The target was the ubiquitin and WLM domain-containing metalloprotease SPCC1442.07c of Schizosaccharomyces pombe.

Target sequence: GSIYTFNELVVLDYPHKDRALRYLERLRDDTGIKKIMDSHRWTVPLLSEMDPAEHTRHDSKTLGLNHNQGAHIELRLRTDRYDGFRDYKTVKSTLIHQLTHNVHGEHDSSFWELFRQLTKEADAADLL

Starting nanobody, numbered sequentially along the chain: EVQLVESGGGLVQAGGSLRLSCVASGIISNEHSHAWYRQPPGNERDWVATIFLDIGVYADSVKGRFTVSRDNAKNTLYLQMNSLEPEDTATYYCWDDNRKIWGQGTLVTVSS

In silico complex, binder last:
């Protein structure tokens, strides 16, 4: 049941913060995400929005972070601090990537195998 | 170079309370994921609580008894520990997951 979920959803205090919160709620309530959380018995105490101006260097951006083995996951939801939001499918894929880090810390073959499996599980659940 | 220094540990009877402090030598960022861990004697460090933007989240074993907080004016993080049990005996560490730095630890001993 419901204990395999994201317990706290936290967004930054920028314009359209209601939309940012609804974005995290959509991810929490996503059928595919719920399925993989239940199947792997994951609880994430804190899911939060990443500041769009942070973690940017040398033409690359960190799209998500997994802190303390899943105690706190951050996701880049926005392209700017005003009204730019990232594509849902891209952010959902990033979330699955961060959940894979609950099991594998490094981007080795085991990480990518699990990532592909989780993506397949989530996609299958969405076809209901 | 930012350093974290914990204090407030000591000996307390079961059912008692303690407040731990973690003082940073630099500015504590609200947008960092700060955590408390504990290491019981002879065991590994276990996650206890995390604070981000003044929102605290907790391990199941301490939920309802411990509260994490921040005082930005003092560059200090706190862990308020109530209803202490002998199982809470451990060295408690402050951790900044963004900077990857640990404090030195402060010992908490809870006696029956």
């Amino acid at each position: 049941g419901s204990i395999y979920t994201f317990n706290e959803l936290v967004v930054l205090d920028y314009p359209h913060k209601d939309r940012a919160l609804r974005y995290l709620e959509r991810l929490r309530d996503d059928t595919g995400i719920k399925k993989i959380m239940d199947s792997h018995r994951w609880t994430v105490p804190l899911l939060s929005e990443m500041d769009p101006a942070e973690h940017t260097r040398h033409d690359s951006k960190t799209l998500g972070l997994n802190h303390n083995q899943g105690a706190h996951i951050e996701l880049r939801l926005r392209t700017d601090r005003y009204d730019g939001f990232r594509d849902y499918k891209t952010v959902k894929s990033t979330l699955i990537h961060q959940l894979t880090h609950n099991v594998h810390g490094e981007h080795d073959s085991s990480f990518w195998e699990l990532f592909r499996q989780l993506t397949k599980e989530a996609d299958a659940a969405d076809l209901l | 170079e930012v350093q974290l220094v914990e204090s407030g540990g000591g000996l307390v009877q079961a059912g008692g309370s303690l407040r731990l402090s973690c003082v940073a030598s630099g500015i504590i960022s609200n947008e960092h994921s700060h955590a408390w861990y504990r290491q019981p004697p002879g065991n590994e460090r276990d996650w206890v609580a995390t604070i981000f933007l003044d929102i605290g989240v907790y391990a199941d074993s301490v939920k309802g008894r411990f509260t994490v907080s921040r005082d930005n004016a003092k560059n200090t993080l706190y862990l308020q520990m109530n209803s202490l049990e002998p199982e809470d005996t451990a060295t408690y560490y402050c951790w900044d997951d963004n900077r990857k730095i640990w404090g030195q630890g402060t010992l908490v001993t809870v006696s029956s």

All structures and binding effects described here were computed predictions, not measurements.

The first mutant combined E to D at position 31 with L to V at position 53, and was predicted to be a far weaker binder than the starting design. In the binder, E31 of CDR1 had lain near the target's like-charged D51 and E54, while L53 of CDR2 had grazed target V10 and L12. The swaps shortened both side chains without removing the charge, but no reliable pose emerged to explain the loss.

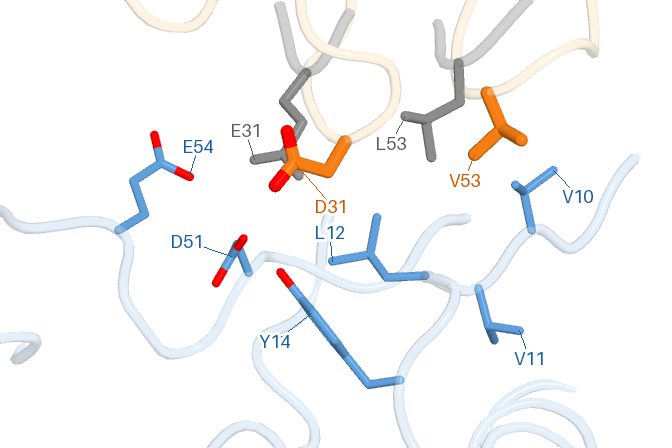
E to D at position 31 and L to V at position 53, with old side chains gray, new ones orange, and target residues including V10, L12, D51 and E54 blue. These views use one predicted model apiece and draw its polar contacts as dashes; a bond that most other predictions lack is treated as absent in the text.

With A to N at position 35 and V to F at position 57, predicted affinity fell sharply. Binder A35 had only brushed target N68, whereas V57 had rested against target E8, P45 and L46. A phenyl ring may have been too large there, although the mutant could not be placed with confidence.

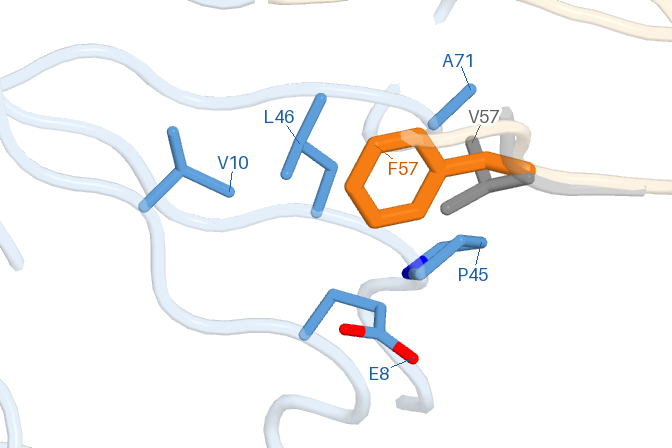
V to F at position 57, laid onto the earlier pose near target E8, P45 and L46.

Pairing E to D at position 31 with V to F at position 57 gave a much worse predicted binder than the running best, still the starting design. Again no dependable pose was found. Because neither swap was ever tested alone, the loss could not be assigned to either.

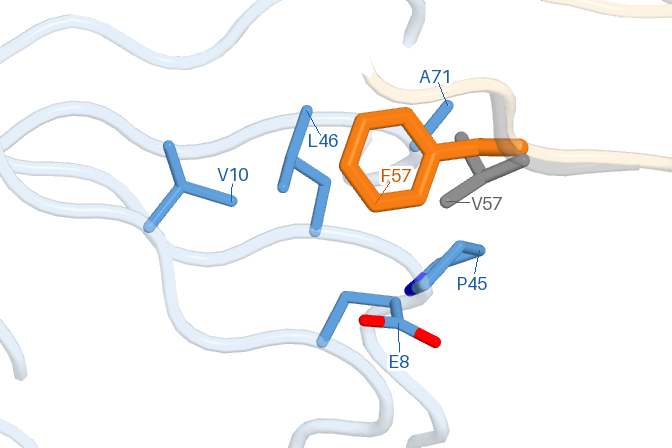
V to F at position 57, superimposed on the earlier pose beside target P45, L46 and A71.

The mutant with S to I at position 33 and L to Y at position 53 was flagged as far looser in predicted binding. Binder S33 had packed against target H67 and hydrogen-bonded to H72. Isoleucine has no hydroxyl for that bond, and both swaps added bulk, but the pose was too uncertain to identify a cause.

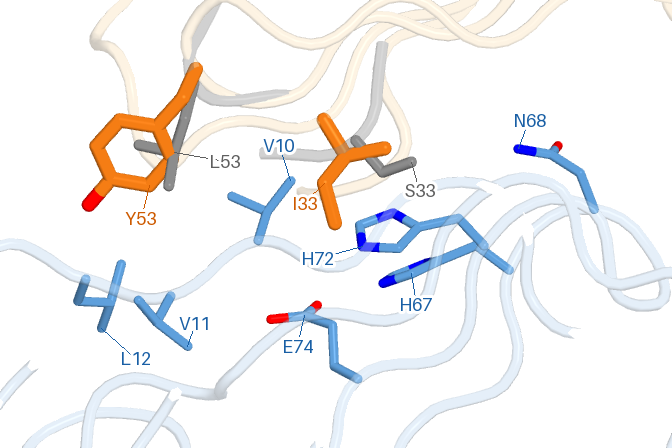
S to I at position 33 and L to Y at position 53, laid onto the earlier pose near target L12, H67 and H72.

Versus the running best, the mutant with I to Q at position 55 was predicted to be the weaker binder. Binder I55 had lain against target V10, and the glutamine version had no convincing placement. A polar amide was presumably a poorer partner for that nonpolar side chain.

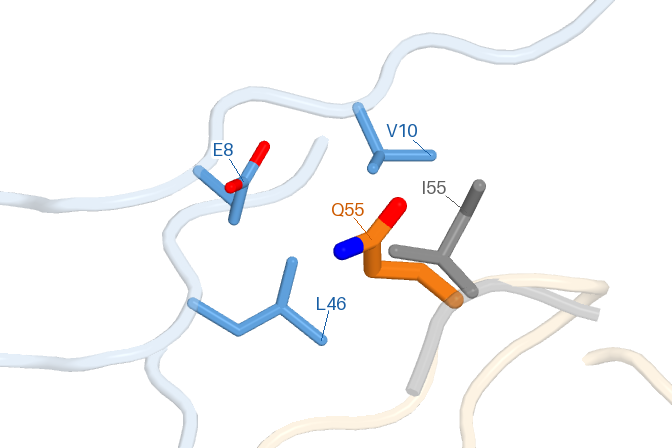
I to Q at position 55, with target E8, V10 and L46.

With W to N at position 95, in CDR3, computed affinity rose markedly. Binder W95 had hydrogen-bonded to target N68, whereas N95 made no steady target contact in this model. The gains appeared in CDR1, where E31 now packed against target L12 and S33 against target H72, suggesting that the bulky indole had kept the binder from settling closely. This mutant became the running best.

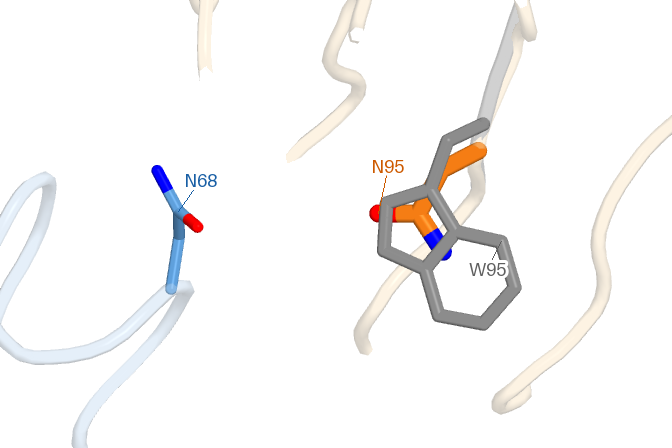
W to N at position 95, with target N68.

The mutant adding L to I at position 53 and N to S at position 98 was a worse predicted binder than the running best. Binder L53 had by now packed against target L12, but I53 only skimmed V10 and L12. Binder N98 had lightly touched target E54, L65, H67 and E74, of which S98 reached only H67. Either loss could have contributed.

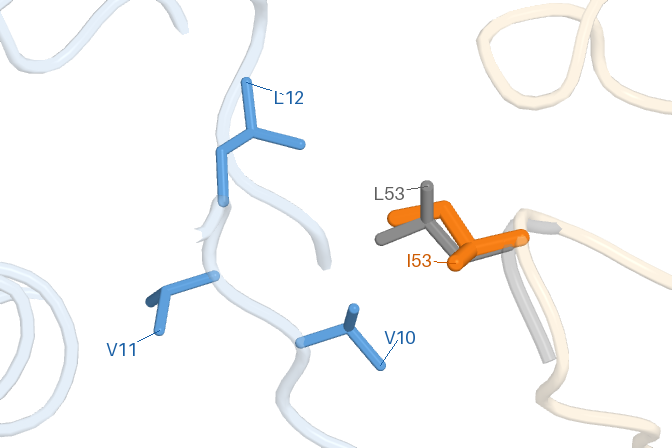
L to I at position 53, with target V10, V11 and L12.

For S to E at position 33, the prediction was much looser binding than the running best. The serine had fitted against target H67 and H72, hydrogen-bonding to the latter, and the mutant yielded no trustworthy pose. The site probably could not accommodate a longer, charged side chain.

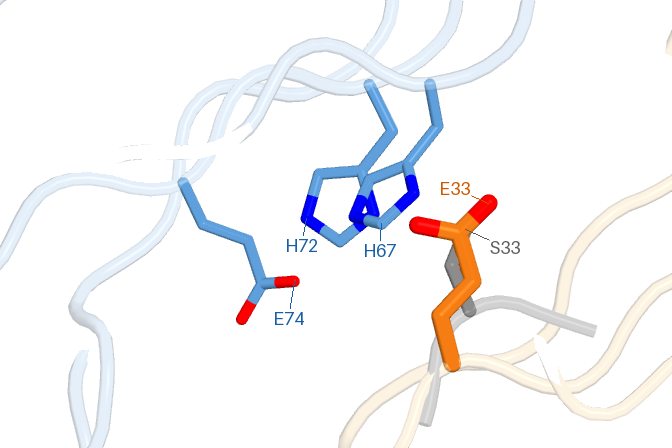
S to E at position 33, with target H67, H72 and E74.

Against the running best, E to I at position 31 with N to Q at position 98 was predicted to bind about equally well. Binder I31 shed the like-charge pairing and packed against target D51, but gave up L12. Binder Q98 remained in only glancing contact, while L53 gained packing on target V10. These changes may have cancelled out, and neither swap was kept.

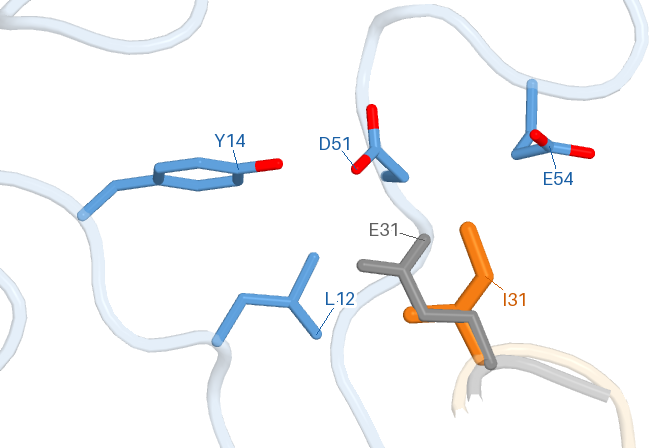
E to I at position 31, with target L12, Y14, D51 and E54.

With I to Y at position 55, modelled affinity fell. Binder I55 had contacted target E8 and V10, whereas the larger tyrosine retained only V10. Together with the glutamine result, this suggested a preference for a compact aliphatic side chain.

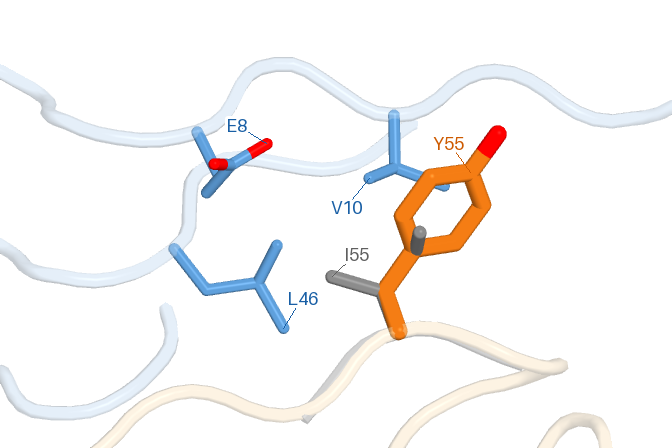
I to Y at position 55, with target E8, V10 and L46.

Combining S to D at position 33 with D to E at position 97 produced a far worse predicted binder. Both original residues had engaged the target's histidines, S33 hydrogen-bonding to H72 and D97 to H67. Added charge at one position and added length at the other may have disturbed this arrangement, although no credible pose was available to show it.

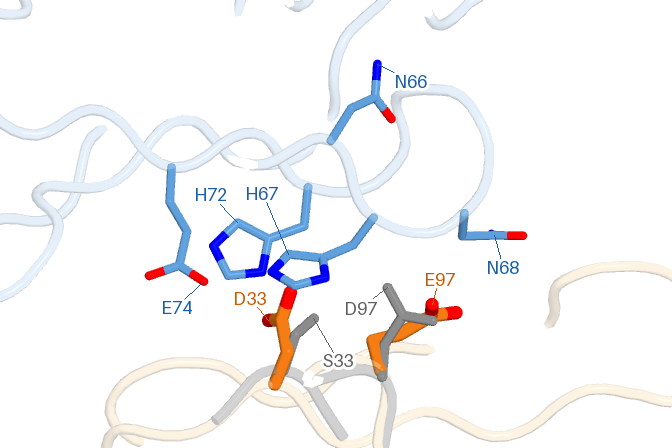
S to D at position 33 and D to E at position 97, laid onto the earlier pose near target H67, N68 and H72.

The mutant with T to H at position 50 and D to N at position 97 was expected to bind far more loosely than the running best. Binder T50 had hardly reached the target, whereas H50 packed against target H67 and H72 and hydrogen-bonded to H72. However, N97 lost the aspartate's bond to target H67, and binder S33, Y37 and W47 lost packing on target H72, N68 and P45, respectively. The new contacts apparently did not repay those losses.

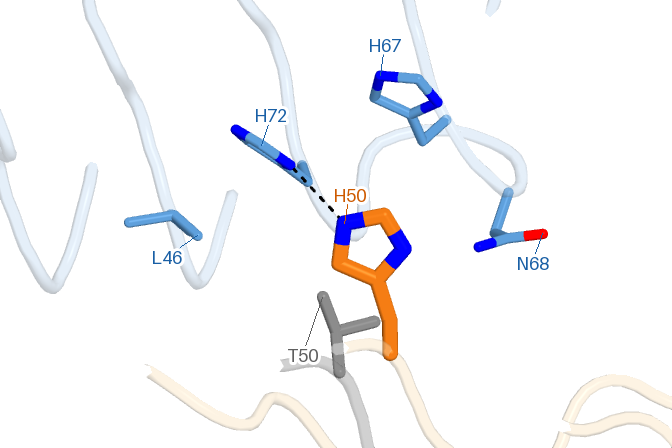
T to H at position 50, with target L46, H67, N68 and H72.

Relative to the running best, S to G at position 33 gave a much weaker predicted binder. Glycine scarcely met target H72, and the effects spread: binder D97 lost its hydrogen bond to target H67 and E31 its packing on target L12, although binder H32 gained contact with target R57. Since both removing and enlarging the side chain fared badly, serine seemed to supply a hydroxyl at just the required reach.

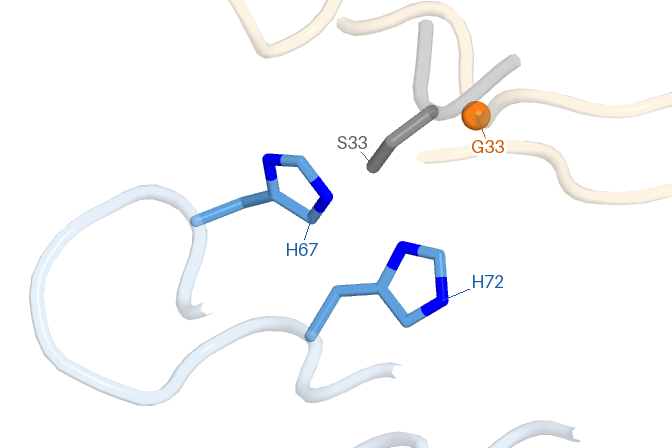
S to G at position 33, with target H67 and H72.

With F to V at position 52 and D to N at position 97, predicted affinity dropped steeply. Binder F52 had spanned target V10, L46, S48 and H72, but valine reached only the first two. Binder N97 lay against target H67 without a hydrogen bond, and S33 lost its packing on both histidines. Either the missing ring or the missing carboxylate could have been responsible.

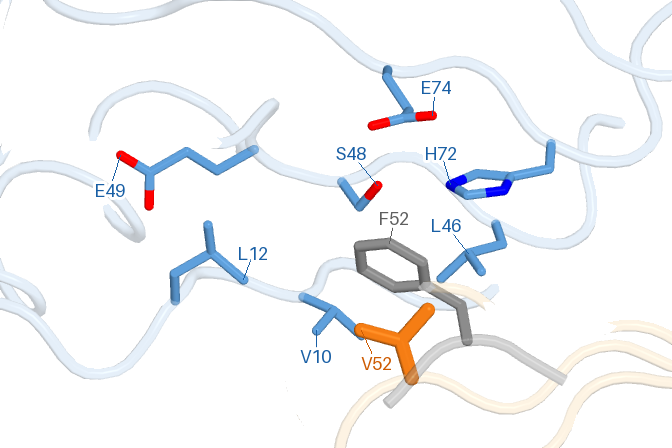
F to V at position 52, with target V10, L46, S48 and H72.

The mutant carrying E to Y at position 31 and N to R at position 98 was a better predicted binder than the running best. Binder Y31 packed against target L12, Y14 and D51, with no negative charge to oppose D51. Where N98 had made only faint contacts, R98 lay against target E54 and L65 and formed salt bridges with E54 and E74. Both swaps plausibly suited this acidic surface, and they were carried forward together.

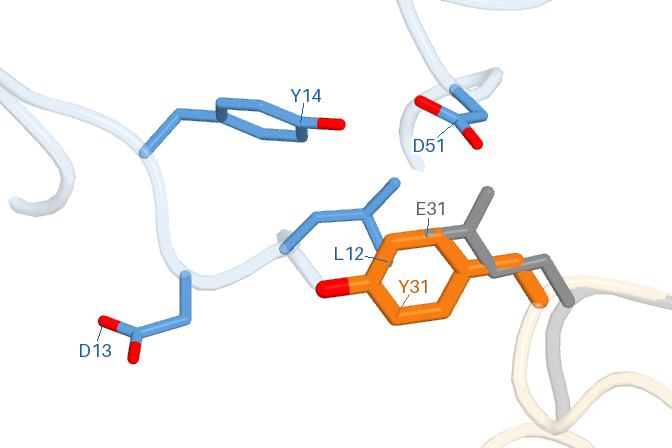
E to Y at position 31, with target L12, D13, Y14 and D51.

For L to A at position 53 with I to V at position 55, the calculation pointed to tighter binding. Binder A53 only grazed target V10 and L12, where leucine had packed on L12, and V55 kept target V10 but not E8. These reduced contacts did not explain the gain. Both swaps entered the running best.

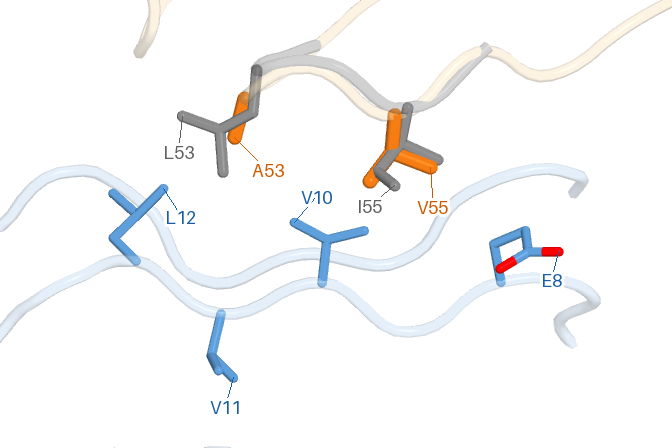
L to A at position 53 and I to V at position 55, with target E8, V10 and L12.

Versus that design, the mutant with V to I at position 57 and D to E at position 97 was predicted to be weaker. Binder I57 kept target P45 and L46 but exchanged E8 for A71, while E97 hydrogen-bonded to target N68 instead of H67. Binder W47 shifted from target P45 to N68, S33 lost packing on target H72, and N95 lost a hydrogen bond it had by then acquired to target N68. The longer side chains may have nudged the interface out of register.

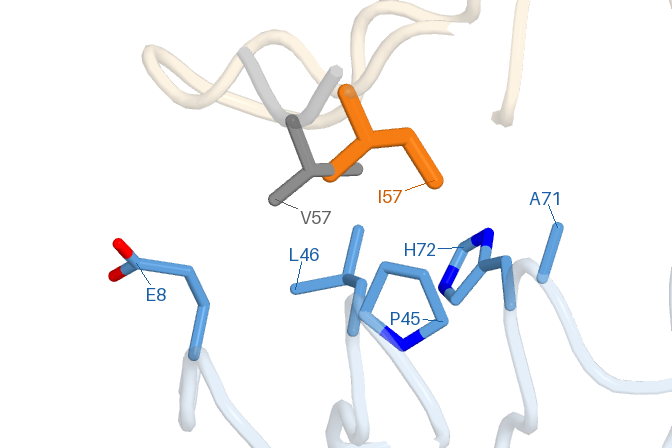
V to I at position 57, with target E8, P45, L46 and A71.

With F to H at position 52, computed affinity fell greatly. The histidine hydrogen-bonded to target S48 and H72 and packed against H72 and E74, but abandoned the phenylalanine's contacts with target V10, L12 and L46. Binder S33 also lost packing on target H72. Polar bonds appeared to be a poor substitute for covering this hydrophobic patch.

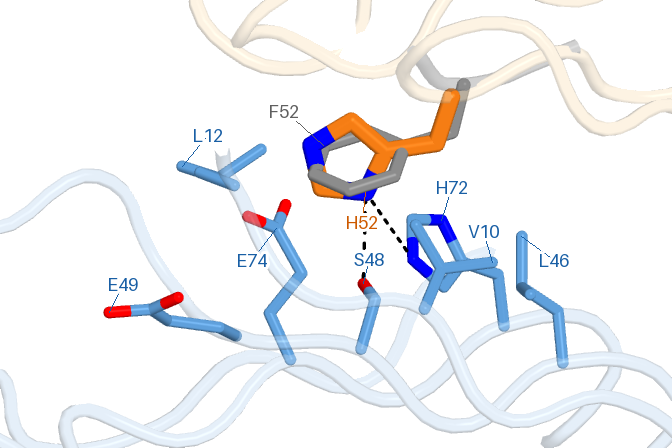
F to H at position 52, with target V10, L12, L46, S48 and H72.

The mutant with F to Y at position 52 was predicted to be about as good a binder as the running best. Tyrosine preserved the ring's packing and added hydrogen bonds to target E74 and the backbone of E49. The cost of stripping water from the hydroxyl may have offset those bonds, and the swap was not retained.

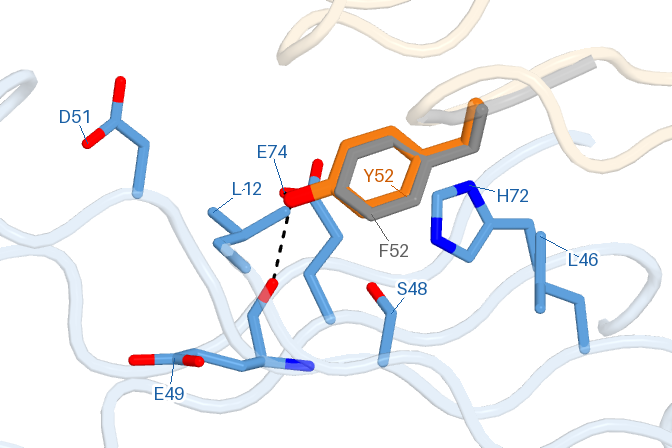
F to Y at position 52, with target L46, E49, H72 and E74.

The best design overall carried E to Y at position 31, L to A at position 53, I to V at position 55, W to N at position 95 and N to R at position 98. Its interface was modelled with confidence, and its predicted binding was far better than that of the starting design.

Final sequence: EVQLVESGGGLVQAGGSLRLSCVASGIISNYHSHAWYRQPPGNERDWVATIFADVGVYADSVKGRFTVSRDNAKNTLYLQMNSLEPEDTATYYCNDDRRKIWGQGTLVTVSS

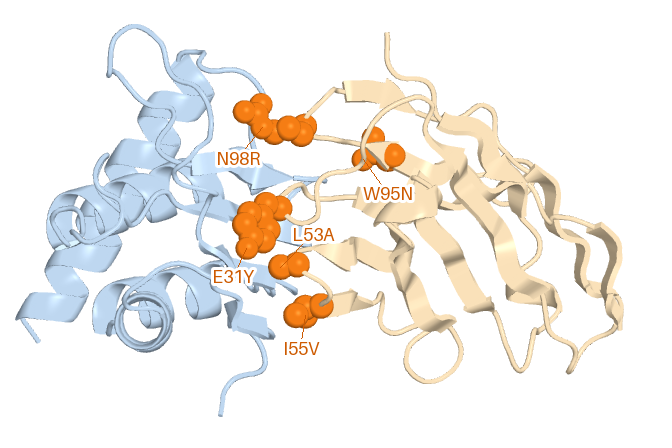
The whole final complex, with the target pale blue, the binder pale orange and side chains that differ from the start as orange spheres.

Taken together, the predictions favored a binder with a phenyl or phenol ring at position 52 to cover target V10, L12 and L46. They also favored serine at position 33 and, on the evidence of paired swaps, aspartate at position 97, hydrogen-bonded to target H72 and H67, respectively. Around this core, binder V57 and framework W47 covered target P45, while framework Y37 and a small polar residue at position 95 bonded to target N68. The acidic region around target D51 and E54 was best matched by binder Y31 together with a positive R98, and the edge near target V10 by small nonpolar residues at binder positions 53 and 55. The predictions disfavored tryptophan at position 95, every tested replacement of S33, a smaller side chain at position 52, and a polar or aromatic one at position 55. Mutants that enlarged V57 or replaced D97 also fared worse, although always alongside a second swap, and new hydrogen bonds brought no predicted benefit where established packing was lost.